Mutating a nanobody against a SnoaL-like polyketide cyclase

The target is a SnoaL-like polyketide cyclase from the Terrabacteria group.

Target sequence: MSRAGKDAVRRWVAEMVGEGDLDVADELFPPDLAASARQWVAPFRASFSDVRMQVVALVAEGDQVAGRFRCSGTHTGTWLDHPPTGRRFDVDEVYFFRVDGGRIVEMWGLEDTAERLRQLGLA

Starting nanobody, numbered sequentially rather than by an antibody scheme: QLQLVESGGGLVQAGGSLRLSCTASGSYIIIGWFRQGPGKEREFVAYINVFERKTYYADSVKGRFTISRDNAKNTLYLQMNSLKSEDTAVYYCAASFTFGLDFAVWGKGTRVTVSS

Structure prediction before any mutation:
């Protein structure tokens, strides 16, 4: 249970977010959430290049997984209606997941948009 | 490109009910309703987080308004009951691609007028 849940989260970080393998959403999410998961990651990767996301800490209890992550990217496309700045952001992010049958079935998180804007010189 | 189209606004008597609809052309993480009354700033009304399957409401509408979503039609609803004159506003559907409530996509709005 907790190992399978952590593995699903690690795959989401490495394969979907880090490598941009959006088709993995069909393995990591139930069908009703896979499209939403792709629509979450695809625009992010269109706005930022050289994306890196690392697991800083990952804890699990029952069917829940919580993680702290370090995420960085270079602002090379339009993001929140801002043209690319060429600057790089590097922030902590936090996500909570519920995992069932090796799939992520609930998700909540914080991406610290205000700090991202500040680091990019947009706030 | 996500587009949001509201409908269902109109004139209604105080104490009455109205249901708003918002049809979405794509996916999102959070979708909800905002409103702007005459001479007022735009204010939050209610939202749904798709990944939590939970709903959230402004205090001013709790118990009177119900937000819901039909996944098959990709349509968001706002059932408004016990309407008051202060509910008069243009109601906007808005969506976020992040959990941080960064509503990046907005509909054009639908007008609700509550008469005494």
């Amino acid at each position: 249970m907790s190992r399978a849940g952590k593995d699903a989260v690690r795959r989401w970080v490495a394969e979907m977010v880090g490598e941009g393998d959006l088709d993995v959403a069909d393995e990591l999410f139930p069908p009703d959430l896979a499209a939403s998961a792709r629509q979450w990651v695809a625009p992010f990767r269109a706005s930022f290049s050289d994306v890196r996301m690392q697991v800083v800490a990952l804890v699990a209890e029952g069917d829940q997984v919580a993680g702290r992550f370090r995420c960085s990217g270079t602002h090379t496309g339009t993001w929140l209606d801002h043209p690319p700045t060429g600057r790089r952001f590097d922030v902590d992010e936090v996500y909570f997941f519920r995992v069932d049958g090796g799939r992520i079935v609930e998700m909540w998180g914080l991406e610290d948009t205000a700090e991202r804007l500040r680091q990019l010189g947009l706030a | 490109q996500l587009q949001l189209v509201e409908s269902g606004g109109g004139l209604v008597q105080a104490g009455g009910s109205l249901r708003l609809s918002c049809t979405a052309s794509g996916s999102y993480i959070i979708i909800g309703w905002f409103r702007q009354g005459p001479g007022k700033e735009r204010e939050f009304v209610a939202y749904i987080n798709v990944f939590e399957r939970k709903t959230y409401y402004a205090d001013s509408v709790k118990g009177r308004f119900t937000i819901s979503r039909d996944n098959a039609k990709n349509t968001l609803y706002l059932q408004m009951n016990s309407l008051k004159s202060e509910d008069t506003a243009v109601y906007y559907c808005a969506a976020s691609f992040t959990f941080g409530l960064d509503f990046a996509v907005w509909g054009k709005g639908t007008r609700v007028t509550v008469s005494s």

All structures and binding outcomes here are computed predictions, and none has been checked by experiment.

Round 1 mutates the binder from I to L at position 29 and F to K at position 99. Predicted binding is much weaker. In the starting design, I29 rests against target W40, while F99 sits among target W40, Y95, M107, W108 and G109. The variant cannot be placed reliably. A charged lysine probably suits this largely nonpolar patch poorly, though leucine may share the blame. The starting design remains the current lead.

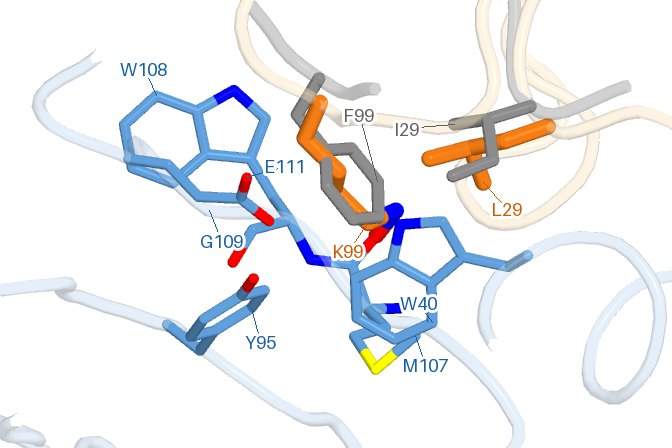
I to L at position 29 and F to K at position 99, with old side chains gray, new ones orange, and target residues including W40, Y95 and W108 blue. Here and below, any dashes link polar atoms that lie close in one sampled model; the discussion ignores those that don't recur across predictions.

Round 2 tries N to D at position 49 and T to I at position 98, and the modelled interaction gets far weaker. Binder N49 only grazes target M107 and W108, as T98 does target E111. These faint contacts do not explain the loss, and the variant has no dependable pose to inspect.

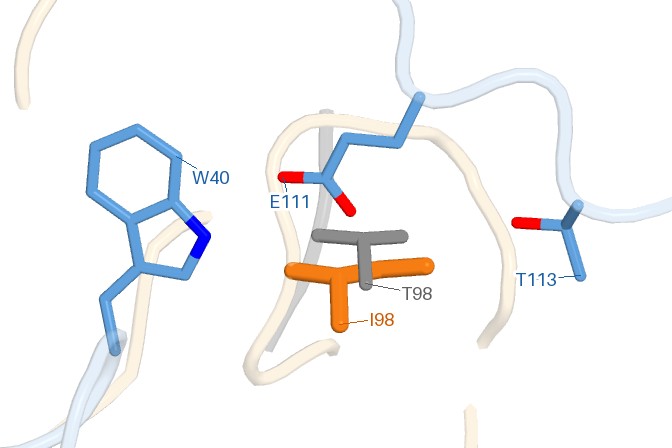
T to I at position 98, overlaid on the earlier pose, with target W40, E111 and T113.

In round 3, F to I at position 99 comes with D to E at position 102. The pair is predicted to be harmful. Binder D102 has only a glancing contact with target T113, so suspicion falls on the loss of F99. Isoleucine is hydrophobic but lacks a broad, flat ring, which hints that shape matters here, although the variant's placement is uncertain.

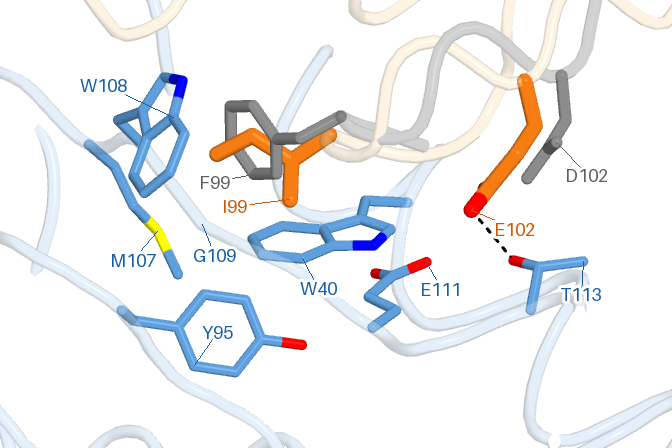
F to I at position 99 and D to E at position 102, with target W40, Y95, W108 and T113.

Round 4 combines V to E at position 50 with F to Y at position 99. Predicted affinity is much lower, and no convincing pose emerges. Binder V50 lies at the fringe of target L33 and S36. Glutamate adds a charge there, while tyrosine brings a hydroxyl to the patch around target W40. Either group could be costly to take out of water.

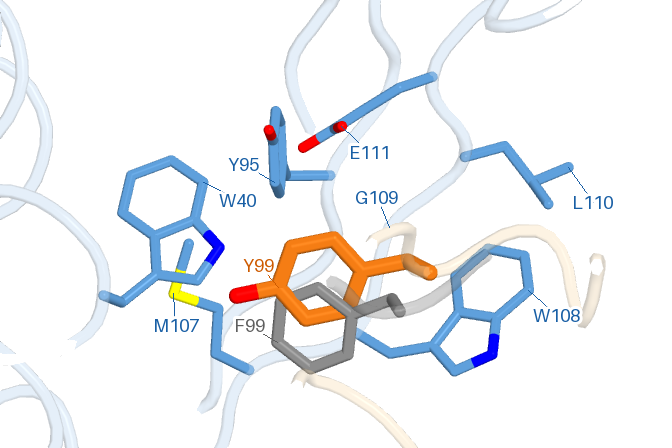
F to Y at position 99, with target W40, Y95, M107 and W108.

Round 5, F to V at position 51 with D to T at position 102, underperforms in silico. Binder F51 nestles against target L33, S36, A37 and M107, and its backbone hydrogen bonds to that of M107. Valine could in principle keep that bond but would fill less space. Lost packing is plausible, though there is no reliable pose to confirm it.

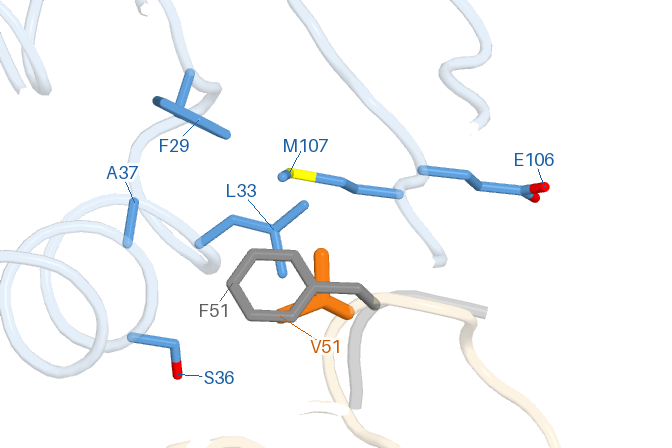
F to V at position 51, with target F29, L33, S36, A37, E106 and M107.

Round 6 pairs S to W at position 27 with F to V at position 51. The modelled interaction gets much weaker, leaving the binder without a settled position. Besides giving up the F51 ring, this variant puts a bulky side chain where the small S27 meets target Q39. That may add to the damage, but neither mutation is tested alone.

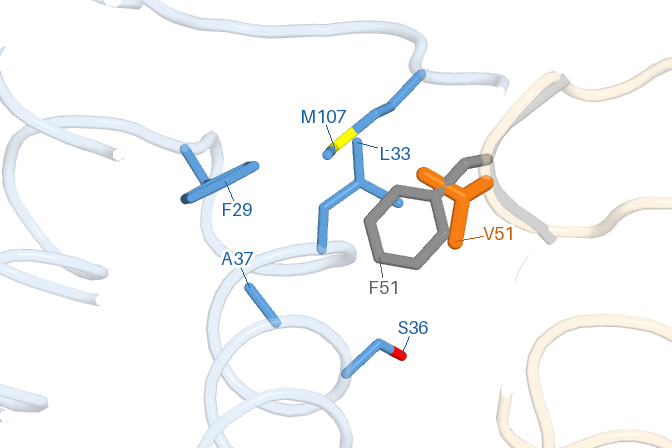
F to V at position 51, with target F29, L33, S36, A37 and M107.

Round 7 makes I to F at position 29 and E to V at position 52, and predicted binding is far weaker. In the current lead, I29 leans on target W40 and E52 on target W108. The new contacts cannot be read with confidence, but offering aromatic or nonpolar side chains to these tryptophans is apparently not enough.

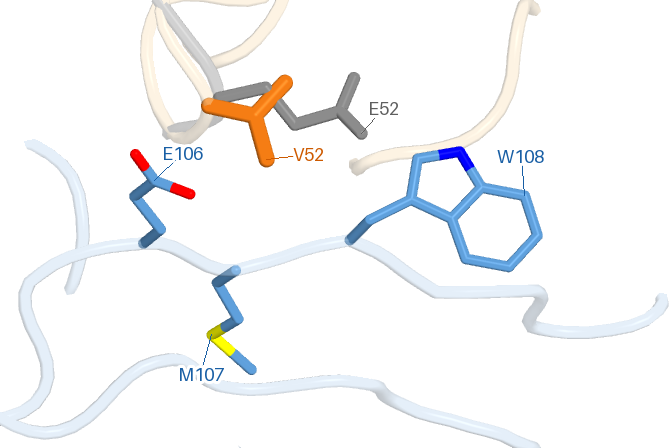
E to V at position 52, overlaid on the earlier pose, with target E106, M107 and W108.

Round 8 introduces N to R at position 49 and F to R at position 51. Together they are predicted to be very harmful. Both original residues lie near target M107, with N49 just brushing it. No trustworthy complex results, perhaps because two long, charged side chains cannot stand in for a ring against target L33, A37 and M107.

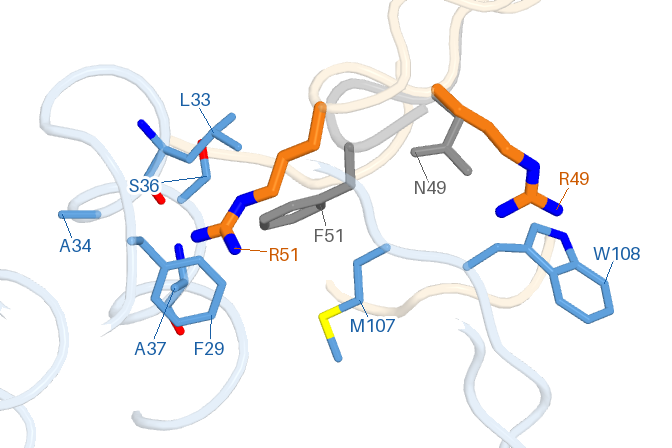
N to R at position 49 and F to R at position 51, overlaid on the earlier pose, with target L33, A37, M107 and W108.

With E to A at position 52 and L to P at position 101, round 9 gives lower predicted affinity. Binder E52 lies against target W108, whereas the shorter alanine only skims target E106 and M107. Position 101 has no lasting target contact in either form. Lost packing could be responsible, or proline could restrict the loop that carries binder F99.

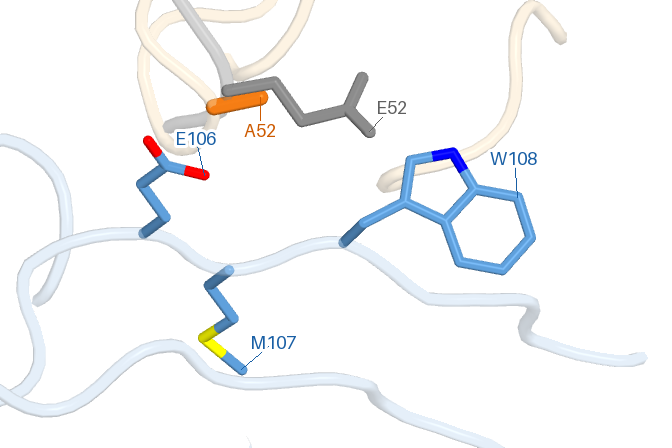
E to A at position 52, with target E106, M107 and W108.

Round 10 tests I to M at position 29 and F to Y at position 99. Predicted binding is weaker. Both original side chains touch target W40, so a more flexible chain and a more polar ring may disturb the same patch, though the new pose is too uncertain to tell. The starting design is still the current lead.

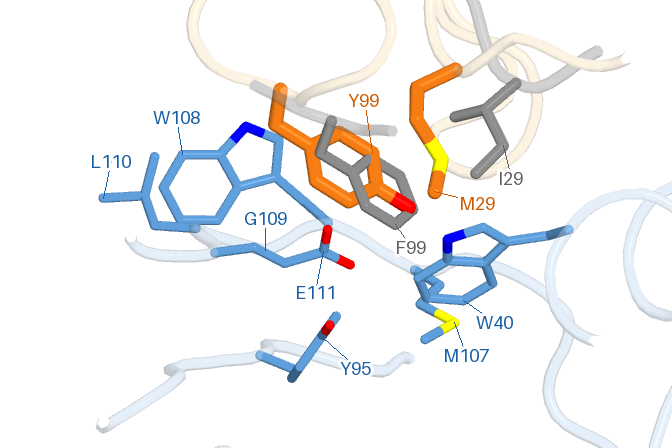
I to M at position 29 and F to Y at position 99, with target W40, Y95 and W108.

Round 11 tries R to Y at position 53 and T to S at position 55, and the modelled interaction gets stronger. Binder R53 forms a salt bridge with target D32. Tyrosine trades it for a hydrogen bond and lies against target D32 and L33, while position 55 makes no steady contact before or after.

Elsewhere, hydrogen bonds appear from binder S27 to the backbone of target Q39, from binder N49 to the backbone of target M107, and from the backbone of binder V50 to target S36. Binder E52 loses its packing against target W108. The gain may reflect this wider resettling, and neither mutation can be credited alone. Both enter the current lead.

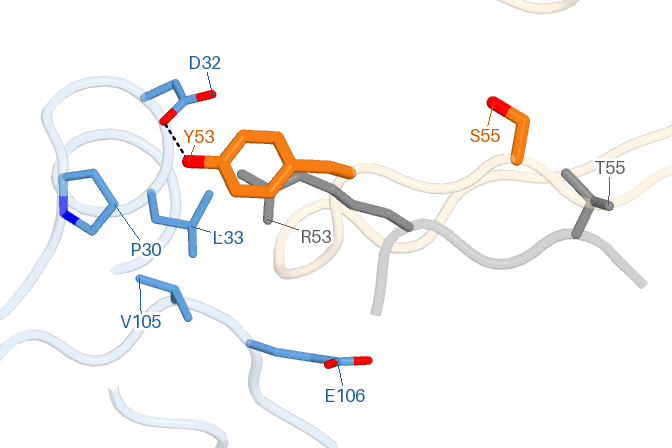
R to Y at position 53 and T to S at position 55, with target D32, L33 and E106.

Round 12 brings F to S at position 51 and K to H at position 54. The variant underperforms badly in silico and has no well-defined pose. In the current lead, F51 contacts target S36, A37, W40 and M107, while K54 scarcely reaches target E106. Swapping a large ring for a small polar group is the likelier cause.

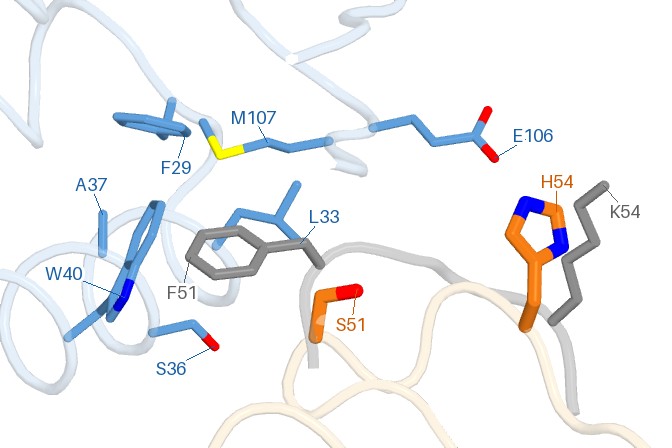
F to S at position 51 and K to H at position 54, overlaid on the earlier pose, with target S36, W40, E106 and M107.

Round 13 makes one mutation, G to D at position 100, and predicted affinity is higher. The glycine has no stable contact with the target. Aspartate settles along target L110 through T113, hydrogen bonding to the backbones of E111, D112 and T113 and to the T113 side chain. A carboxylate is a good acceptor for backbone NH groups and hydroxyls, which probably outweighs the like charge of target E111 nearby.

Other contacts shift too. Binder E52 regains target W108, binder Y53 meets target E106, binder S27 bonds to the side chain of target Q39 instead of its backbone, and binder V50 loosens from target S36. D100 is carried forward.

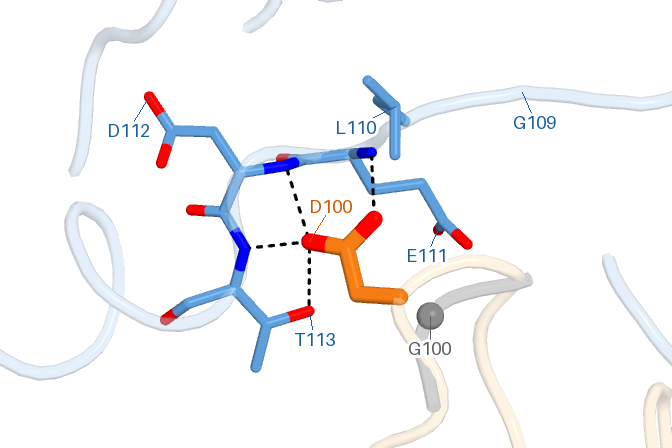
G to D at position 100, with the old binder overlaid on the new pose beside target G109 through T113.

Round 14, V to I at position 50, is predicted to be harmful. Both side chains make only marginal contact with target L33 and S36, so the contacts do not explain the result.

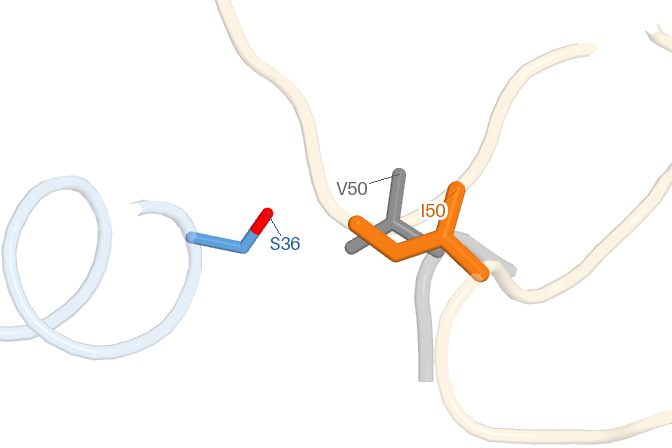
V to I at position 50, with target S36.

Round 15 changes F to H at position 99, and predicted binding is much weaker. Histidine keeps contact with target W40 and hydrogen bonds to target E111, but gives up the packing against target Y95, M107, W108 and G109. Binder N49, T98 and D100 also lose contacts. This mutation isolates position 99, and suggests that a smaller, more polar ring cannot fill phenylalanine's role even when it finds a bonding partner.

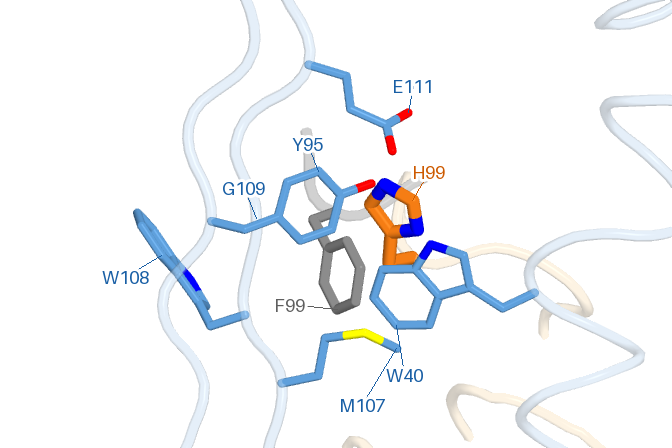
F to H at position 99, with target W40, Y95, W108 and E111.

In round 16, the mutations are T to Y at position 98 and F to Y at position 99. Predicted affinity is far lower. Binder Y98 reaches target W79 and L80 but lacks threonine's hydrogen bond to target T113. Binder Y99 bonds to the backbone of target M107 yet no longer packs against target W40, Y95 or M107, and binder D100 loses its bond to the backbone of target E111. Fresh contacts, including binder F97 with target W40 and P43, apparently fail to repay these losses.

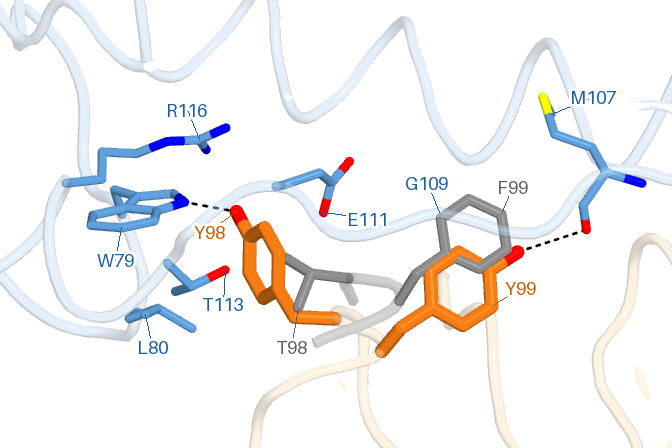
T to Y at position 98 and F to Y at position 99, with target W79, L80, M107 and E111.

Round 17 couples E to H at position 52 with F to M at position 99. The modelled interaction gets weaker. Binder H52 only brushes target W108, where glutamate rests against it. Methionine retains most of phenylalanine's partners and packs against target E111, but misses target Y95. It may be a partial substitute for the ring, though either mutation could account for the decline.

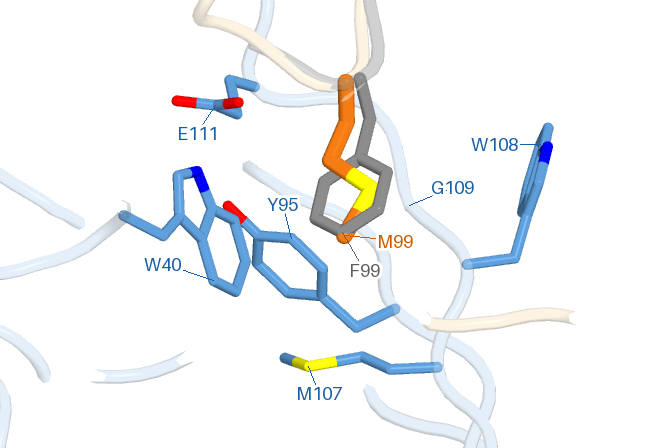
F to M at position 99, with target W40, Y95, M107 and W108.

Round 18, N to S at position 49 with Y to R at position 53, outperforms the current lead in silico. Serine gives up asparagine's hydrogen bond to the backbone of target M107, while the backbone of binder E52 gains one there. Binder Y53 by now packs only against target E106. Arginine keeps that contact, touches target L33, restores the salt bridge with target D32 and bonds to the backbone of target V105. The backbone of binder F97 also gains a bond to target W40.

This reverses a mutation from round 11, but in different surroundings. Perhaps the smaller S49 lets the loop settle so that arginine can use both its length and its charge. Both mutations join the current lead.

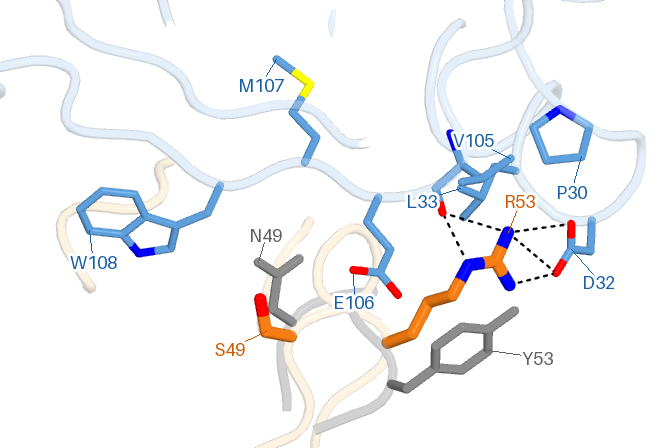
N to S at position 49 and Y to R at position 53, with target D32, L33, V105, E106 and M107.

Round 19 changes R to S at position 53, and predicted binding is weaker. Serine hydrogen bonds to target E106 but loses the links to target D32, L33 and V105. The backbone bond between binder E52 and target M107 also disappears. Serine seems too short to span a site that arginine and tyrosine can reach across, and R53 stays.

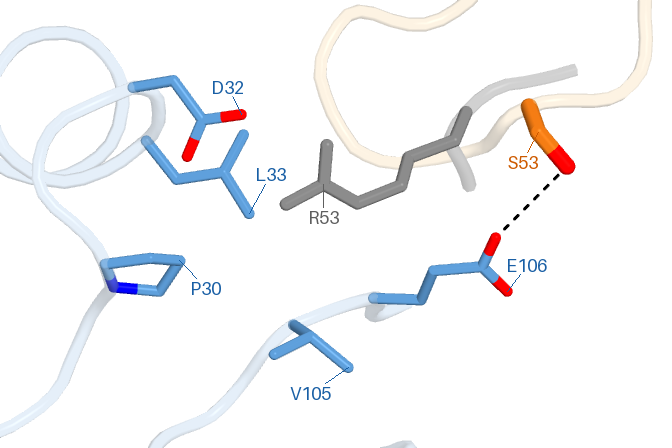
R to S at position 53, with target D32, L33, V105 and E106.

The best design is the one from round 18, with much stronger predicted binding than the start and a confidently modelled interface. It carries N to S at position 49, T to S at position 55 and G to D at position 100.

Final sequence: QLQLVESGGGLVQAGGSLRLSCTASGSYIIIGWFRQGPGKEREFVAYISVFERKSYYADSVKGRFTISRDNAKNTLYLQMNSLKSEDTAVYYCAASFTFDLDFAVWGKGTRVTVSS

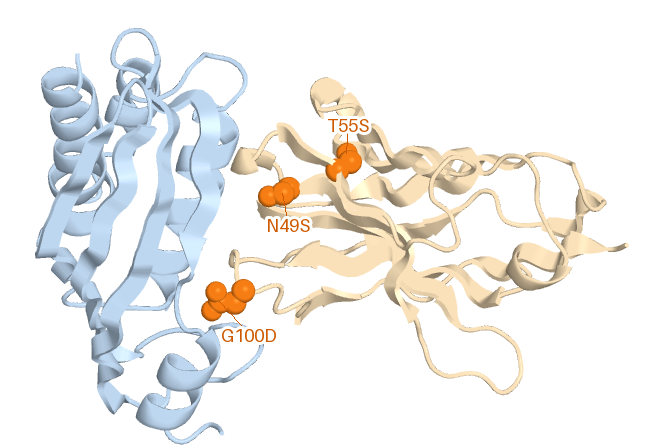
The whole final complex, with the target pale blue, the binder pale orange and side chains that differ from the start as orange spheres.

The predictions favor a binder anchored by two phenylalanines. F99 covers target W40, Y95 and M107 through G109, while F51 sits against target F29, L33, S36, A37, W40 and M107. Every variant replacing either underperforms in silico, though only position 99 is tested alone. Binder S27, I29 and E52 add packing against target Q39, W40 and W108 respectively, and the backbones of binder F51 and E52 bond to target M107.

Around this core, the predictions favor aspartate at position 100 to hydrogen bond with target E111 through T113, and a long side chain at position 53, with arginine alongside S49 faring best and reaching target D32. S49 and S55 belong to improved designs, but their separate value is unknown. The models argue against smaller, charged or more polar replacements for either phenylalanine, even tyrosine at position 99, and against serine at position 53 or isoleucine at position 50. New hydrogen bonds appear most useful when the aromatic packing stays intact.